The surface covered by this binder ran from a pair of strands bearing a tryptophan and an arginine, across loops with several hydrophobic side chains, to a basic patch at the start of a helix. It belonged to a HIRAN domain-containing protein from Pseudomonadota, which the 93-residue minibinder faced with its second and third helices.

Target sequence: MTDVSDRDEKPGRAAIVAGTGHKNENGASRARLIQRHCRKDMEIQLRREPSNPYDSNAISVWMPVPRFLFWGTKHVQIGYIKSRRAKSLAPVMDKGVKVEAFVHSFWAPDDLLIPRVSLSLYY

Starting binder: MSEKERLKKRHEELVKEQEELLEELERLIREKGLEGKSKYLNELVNQSREVLEEMREDLEYFPEEPPHQIGIDIREYELFIEAMKREIEKLKQ

Computed backbone of the complex, before any changes:
Amino acid sequence: MTDVSDRDEKPGRAAIVAGTGHKNENGASRARLIQRHCRKDMEIQLRREPSNPYDSNAISVWMPVPRFLFWGTKHVQIGYIKSRRAKSLAPVMDKGVKVEAFVHSFWAPDDLLIPRVSLSLYY
Amino acid sequence: MSEKERLKKRHEELVKEQEELLEELERLIREKGLEGKSKYLNELVNQSREVLEEMREDLEYFPEEPPHQIGIDIREYELFIEAMKREIEKLKQ
């Protein structure tokens, strides 16, 4: 991944993914998706949700997974950037700054209802 | 007592419980001579320490957090604590 080969880049900034134990609107278990597909250094998509009724700073976290009928990948939501971090990150994204995100670590044993996923953020 | 004060009290209870469980987990691993002998147990200890630090950081920022988000965090910590308790019980056997 890019941060392994680049000696001049700053270390990634940490972010914790909240809500990994919830189901998506289509009924899919985020925990099961993480257990099956999450990997260290996987690139993560961040999506701003400024109209979120619970937190105007909301940033949803999306993981690529394989598609059955088509070559390539689709993205599924695995949670949100924890609100404390989202408060500082959302204004940066709203100014148009590109934020790259990668899985730094994860821990998702079969019996853990809330998998743990941490990200490295670059911007 | 306000809802936010009730949530803070619950959160503080979870911090104390997590502190006690982490101490018990580390003690059991040491007593059974398992330090460094199980990748799974090493990761459990590491994650348990990280959760405790997250809980403590959350208390620092508690006045700024929306109550809905505080409730979600509490539930996630409760589930992690339940998982820790199950692993501790396995070690006692």

All structures and effects on binding described here were computed, not measured. Each variant was built on the baseline, meaning the best design up to that point, and compared with it. Residues belong to the binder unless marked as the target's.

## Variant 1: Y77→Q

Y77→Q, in helix 3, was predicted to destabilize the complex severely. The tyrosine had hydrogen-bonded to target K82, and with glutamine the model could not place the binder reliably. Glutamine can also form hydrogen bonds, so the ring's reach or bulk may have been what mattered.

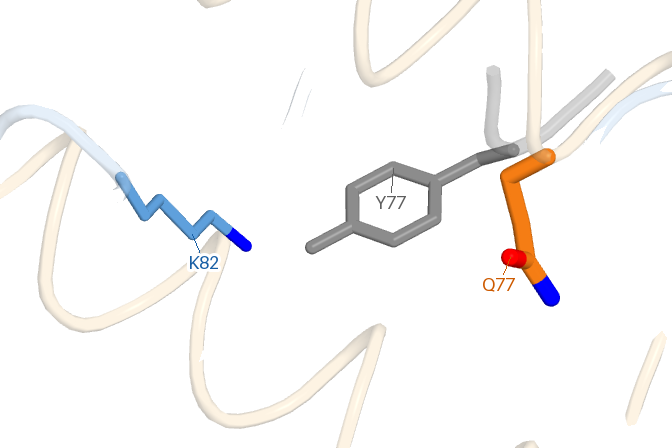
Y77→Q overlaid on the baseline pose beside target K82, with the old side chain gray, the new one orange and the target blue. These views use one predicted model apiece and draw its polar contacts as dashes; the description keeps to bonds found in a majority of the models.

## Variant 2: K90→M

With K90→M, near the end of helix 3, the design ranked lower. Lysine had formed a salt bridge with target D111, which neutral methionine cannot do. That loss was a plausible cause, although the new binding geometry was too uncertain to confirm it.

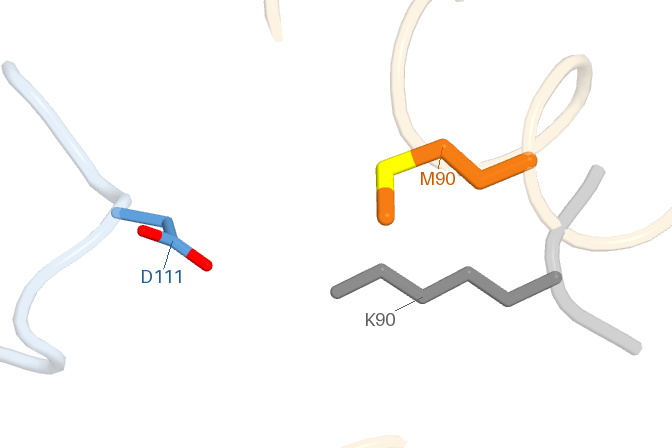
K90→M next to target D111.

## Variant 3: Y40→F and E76→K

Combining Y40→F in helix 2 with E76→K in helix 3 made binding far less likely, by the model. Y40 had rested against target W107 and P109, while E76 had hydrogen-bonded to the backbone of target G19 and touched target I114. No dependable pose emerged. Lysine cannot replace a carboxylate as a hydrogen-bond acceptor, but the missing tyrosine hydroxyl may also have contributed.

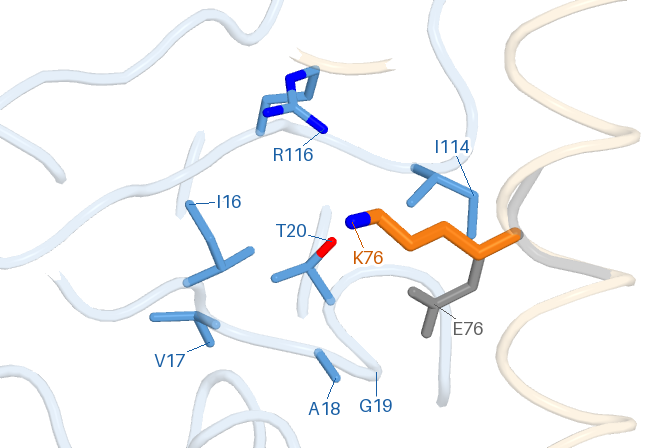
E76→K overlaid on the baseline pose, near target G19, T20 and I114.

## Variant 4: Q69→S and R75→E

Q69→S and R75→E, both in helix 3, were predicted to be advantageous as a pair and entered the baseline. Q69 had leaned on target S83. The smaller serine instead packed against and hydrogen-bonded to target D55, and its backbone bonded to that of target Y54. P67 also reached target D55, suggesting a closer fit to this loop. Position 75 had no lasting target contact in either form, though its charge reversal could have shared the credit.

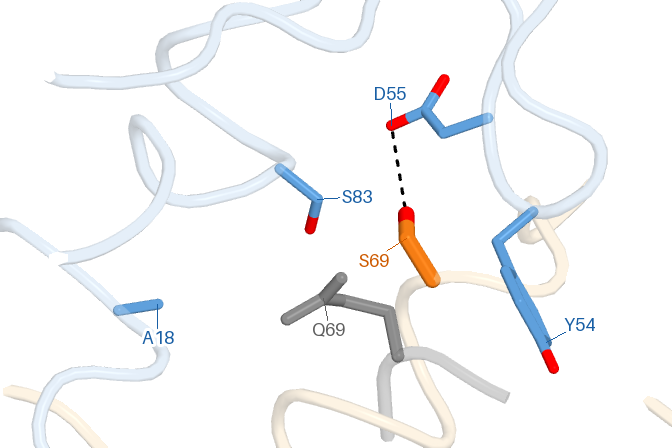
Q69→S among target Y54, D55 and S83.

## Variant 5: E57→M

E57→M, in helix 2, ranked higher and was kept. A salt bridge with target R84 gave way to a glancing contact, and E87 came near the like-charged target D111. These contacts did not explain the gain, but they suggested that this salt bridge was dispensable.

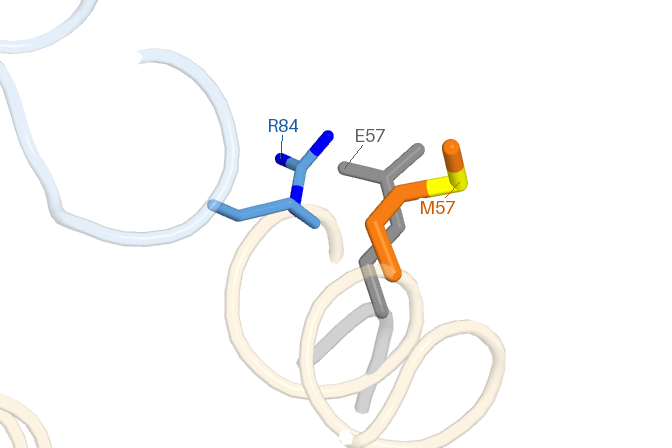
E57→M beside target R84.

## Variant 6: E54→K

The helix 2 change E54→K was predicted to be highly damaging. Glutamate had packed against target I16 and paired with target K82, whereas the lysine variant had no convincing placement. Putting a positive charge into this basic region probably turned attraction into repulsion.

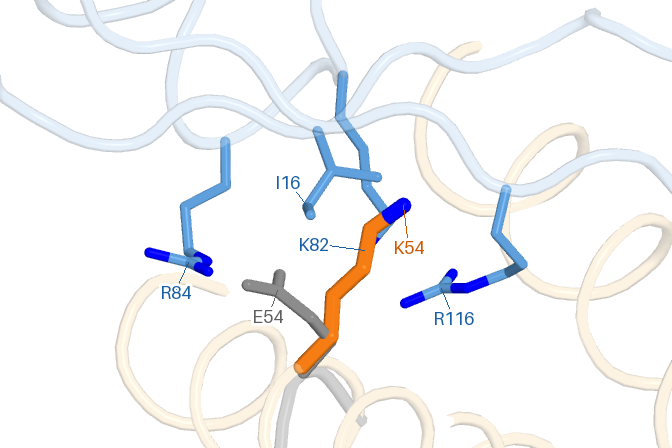
E54→K overlaid on the baseline pose, with target I16, K82, R84 and R116.

## Variant 7: E65→I and L79→Y

Together, E65→I in the loop before helix 3 and L79→Y within that helix were predicted to stabilize the complex, and both were carried forward. Leucine had touched only target I114. Tyrosine spread across target L112, L113 and I114 and hydrogen-bonded to the L113 backbone, a good match for a ring with a polar tip. I65 grazed target S83 and R84, where E65 had by then held no steady contact.

Nearby, S69 gained a hydrogen bond to target S83, P66 replaced P67 against target D55, and E64 met target K87, while H68 and S69 lost their backbone bonds to target Y54. Neither change could be credited alone.

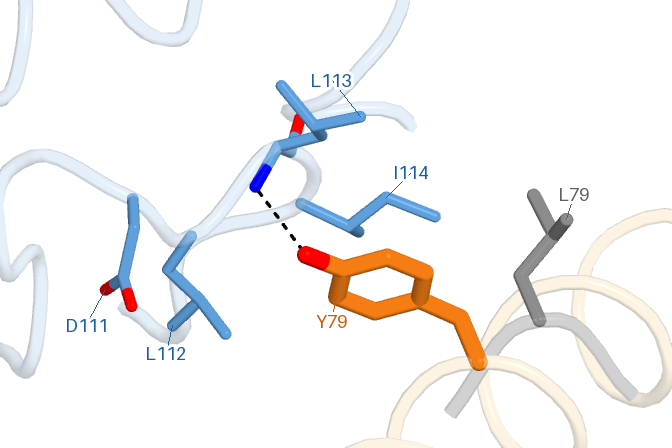
L79→Y along target D111, L112, L113 and I114.

## Variant 8: A83→V

A83→V, in helix 3, made the design more likely to bind, by the model, and joined the baseline. Alanine had scarcely reached target L112, while valine packed against it. The two extra methyl groups presumably filled a small hydrophobic gap.

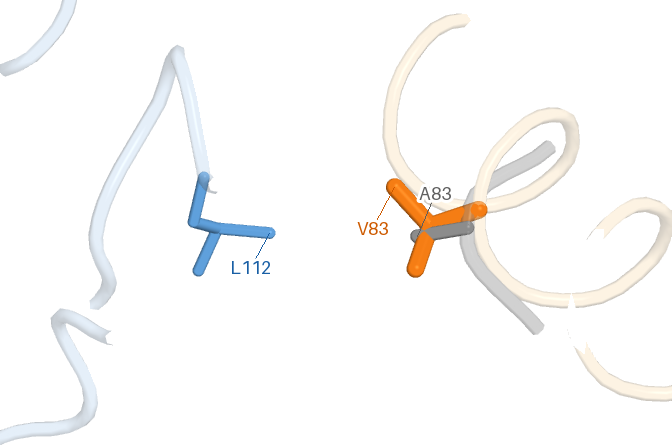
A83→V beside target L112.

## Variant 9: Q47→N and M57→E

Q47→N with the reversion M57→E, both in helix 2, ranked about level with the baseline and was not adopted. Asparagine preserved the packing against target W107 and R116 and the hydrogen bond to the latter. E57 recovered its salt bridge with target R84, E54 paired with target K82, and E43 hydrogen-bonded to target W107. The additional polar contacts brought no net predicted benefit, perhaps because such groups must give up water to pair.

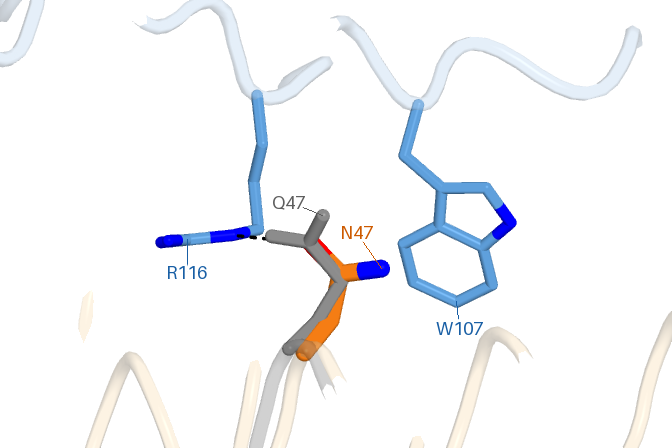
Q47→N with target W107 and R116.

## Variant 10: L44→I and Y79→K

The design carrying L44→I and Y79→K ranked far lower. In helix 2, isoleucine still lay against target W107, as leucine had. K79, however, kept only target I114, losing the packing on target L112 and L113 and the backbone hydrogen bond. This pointed toward position 79, although a cost from β-branched isoleucine in the helix could not be excluded.

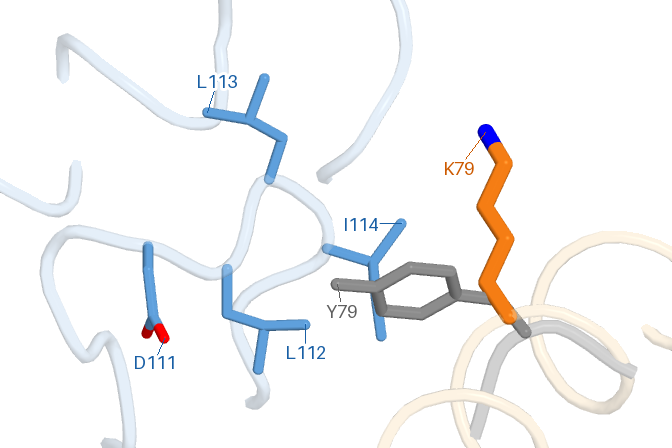
Y79→K along target D111, L112, L113 and I114.

## Variant 11: Q47→N

On its own, Q47→N was predicted to be tolerated, with no gain to justify keeping it. The shorter amide again held glutamine's contacts with target W107 and R116, and E43 again gained its hydrogen bond. Read alongside variant 9, this implied that methionine and glutamate at 57 were roughly interchangeable in this later baseline.

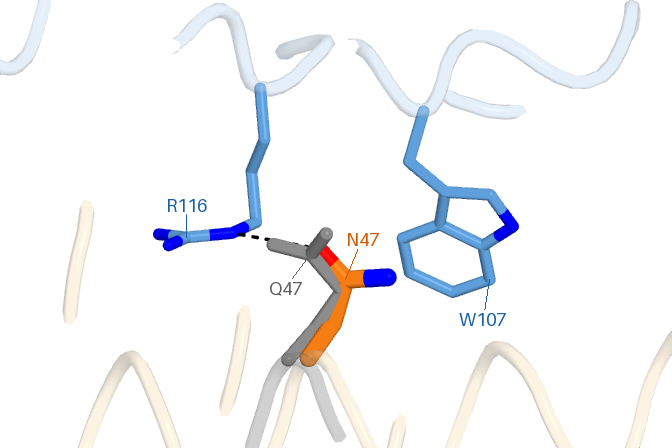
Q47→N beside target W107 and R116.

## Variant 12: D58→N

A large destabilization was predicted for D58→N in helix 2. Aspartate had bridged both K82 and R84 of the target, and without it the model found no trustworthy arrangement. Because asparagine is nearly the same size and shape, the lost charge was the likeliest cause.

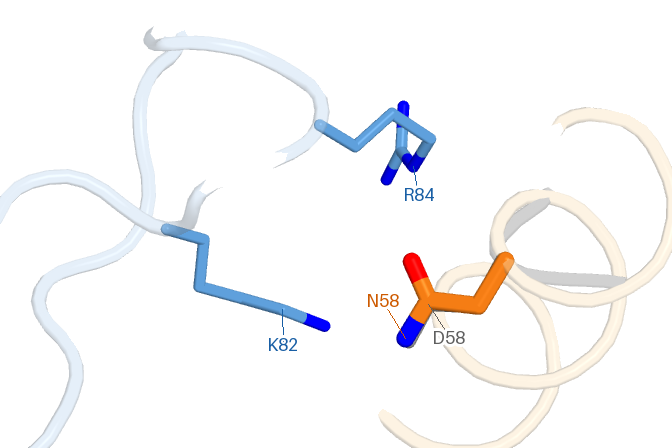
D58→N overlaid on the baseline pose, near target K82 and R84.

## Variant 13: M55→A

M55→A left the ranking essentially unchanged, and methionine stayed. Neither side chain at this helix 2 position made sustained contact with the target, consistent with a minor role at the interface.

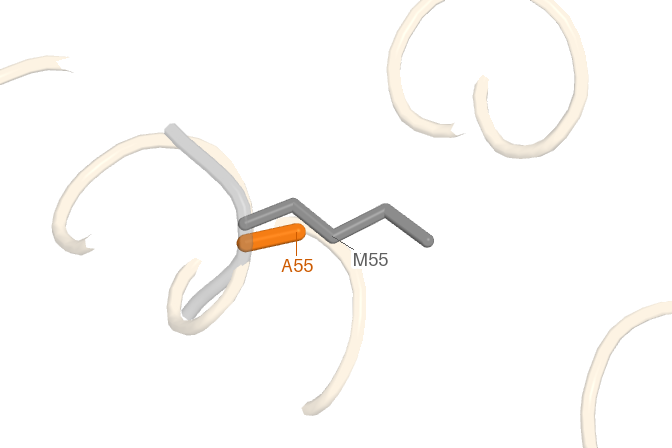
M55→A, with no target residue near enough to show.

## Variant 14: Q47→E

With Q47→E, the design was about as likely to bind as before, by the model, so the baseline stood. Packing against target W107 and R116 persisted, the hydrogen bond to that arginine became a salt bridge, and E43 hydrogen-bonded to target W107. Position 47 seemed indifferent to whether an amide or an acid faced the arginine.

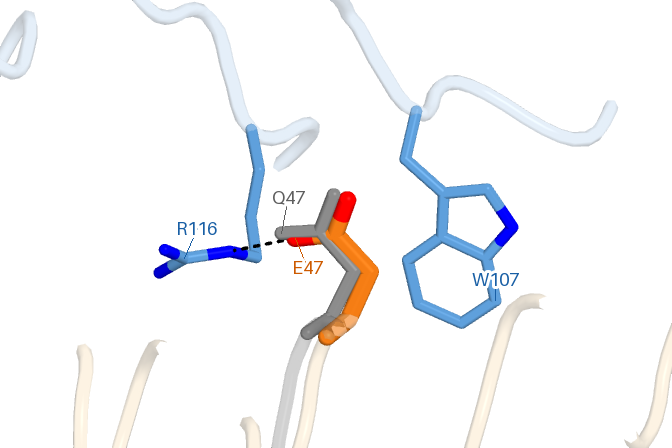
Q47→E with target W107 and R116.

## Variant 15: E23→K and E53→Q

E23→K in helix 1 and E53→Q in helix 2 were predicted to be neutral together and were not retained. Neither position engaged the target consistently before or after, which may be why the shift toward positive charge mattered so little.

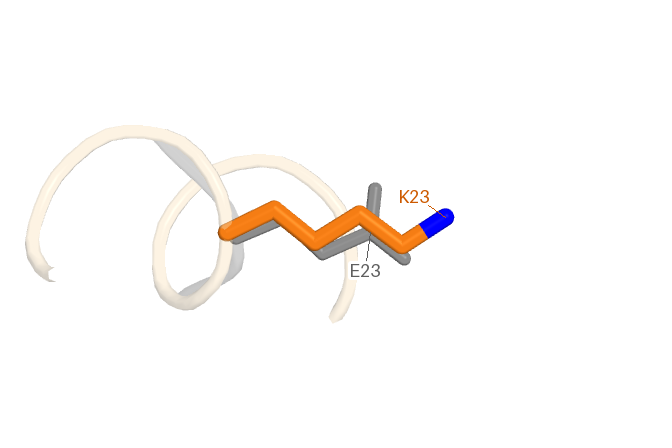
E23→K, with no target residue close enough to draw.

## Variant 16: F80→M

F80→M, in helix 3, ranked alongside the baseline without replacing it. Methionine lay against target R116 as phenylalanine had, suggesting that an aromatic ring was optional. Elsewhere, E54 gained a salt bridge with target K82, while S69 lost its bond to target S83 and V83 lost its packing on target L112.

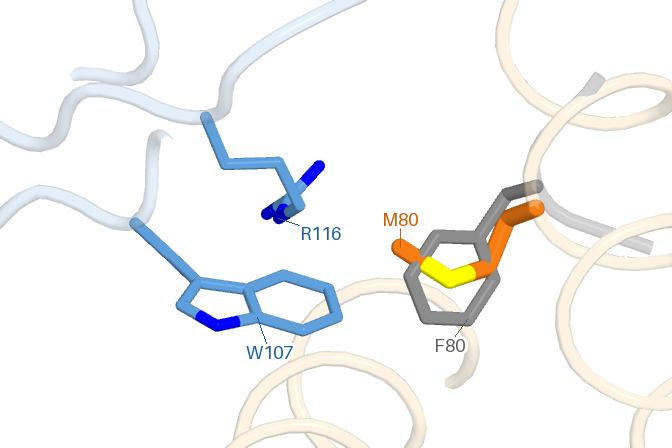
F80→M near target W107 and R116.

## The final design and the target's preferences

The best design was variant 8, which carried E57→M, E65→I, Q69→S, R75→E, L79→Y and A83→V. It ranked far higher than the start, and its interface was predicted with confidence.

Final binder: MSEKERLKKRHEELVKEQEELLEELERLIREKGLEGKSKYLNELVNQSREVLEEMRMDLEYFPEIPPHSIGIDIEEYEYFIEVMKREIEKLKQ

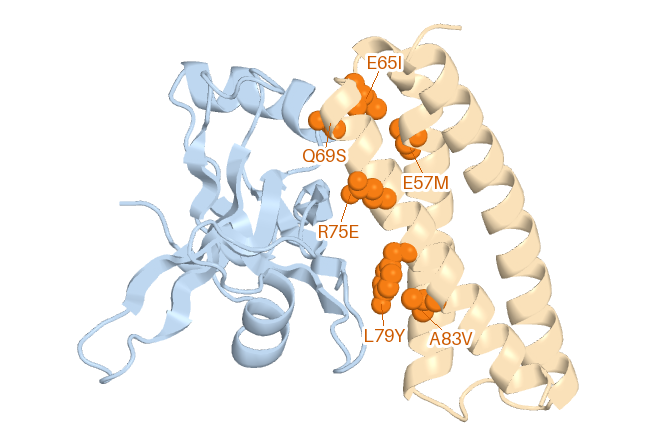
The final complex, with the target pale blue, the binder pale orange and side chains that differ from the start as orange spheres.

The predictions favored acidic side chains at binder positions 54 and 58, facing target K82, R84 and R116, and a tyrosine at 77 to reach target K82. Along the target loop from L112 to I114, they favored hydrophobic coverage from valine at 83 and probably tyrosine at 79, which was only changed in pairs. S69, E75 and I65 likewise arrived in pairs, leaving their separate value unknown. Y40, E43 and L44 covered target W107, and E76 held the backbone of target G19, though none was tested alone.

There was more freedom at 47 (glutamine, asparagine or glutamate), at 80 (phenylalanine or methionine) and, in the later baseline, at 57 (methionine or glutamate). The predictions argued against reversing the charge at 54, neutralizing 58, or replacing Y77 with glutamine or K90 with methionine, and less directly against lysine at 76 or 79. Overall, they favored preserving the central acidic pair and extending nonpolar packing over simply adding salt bridges.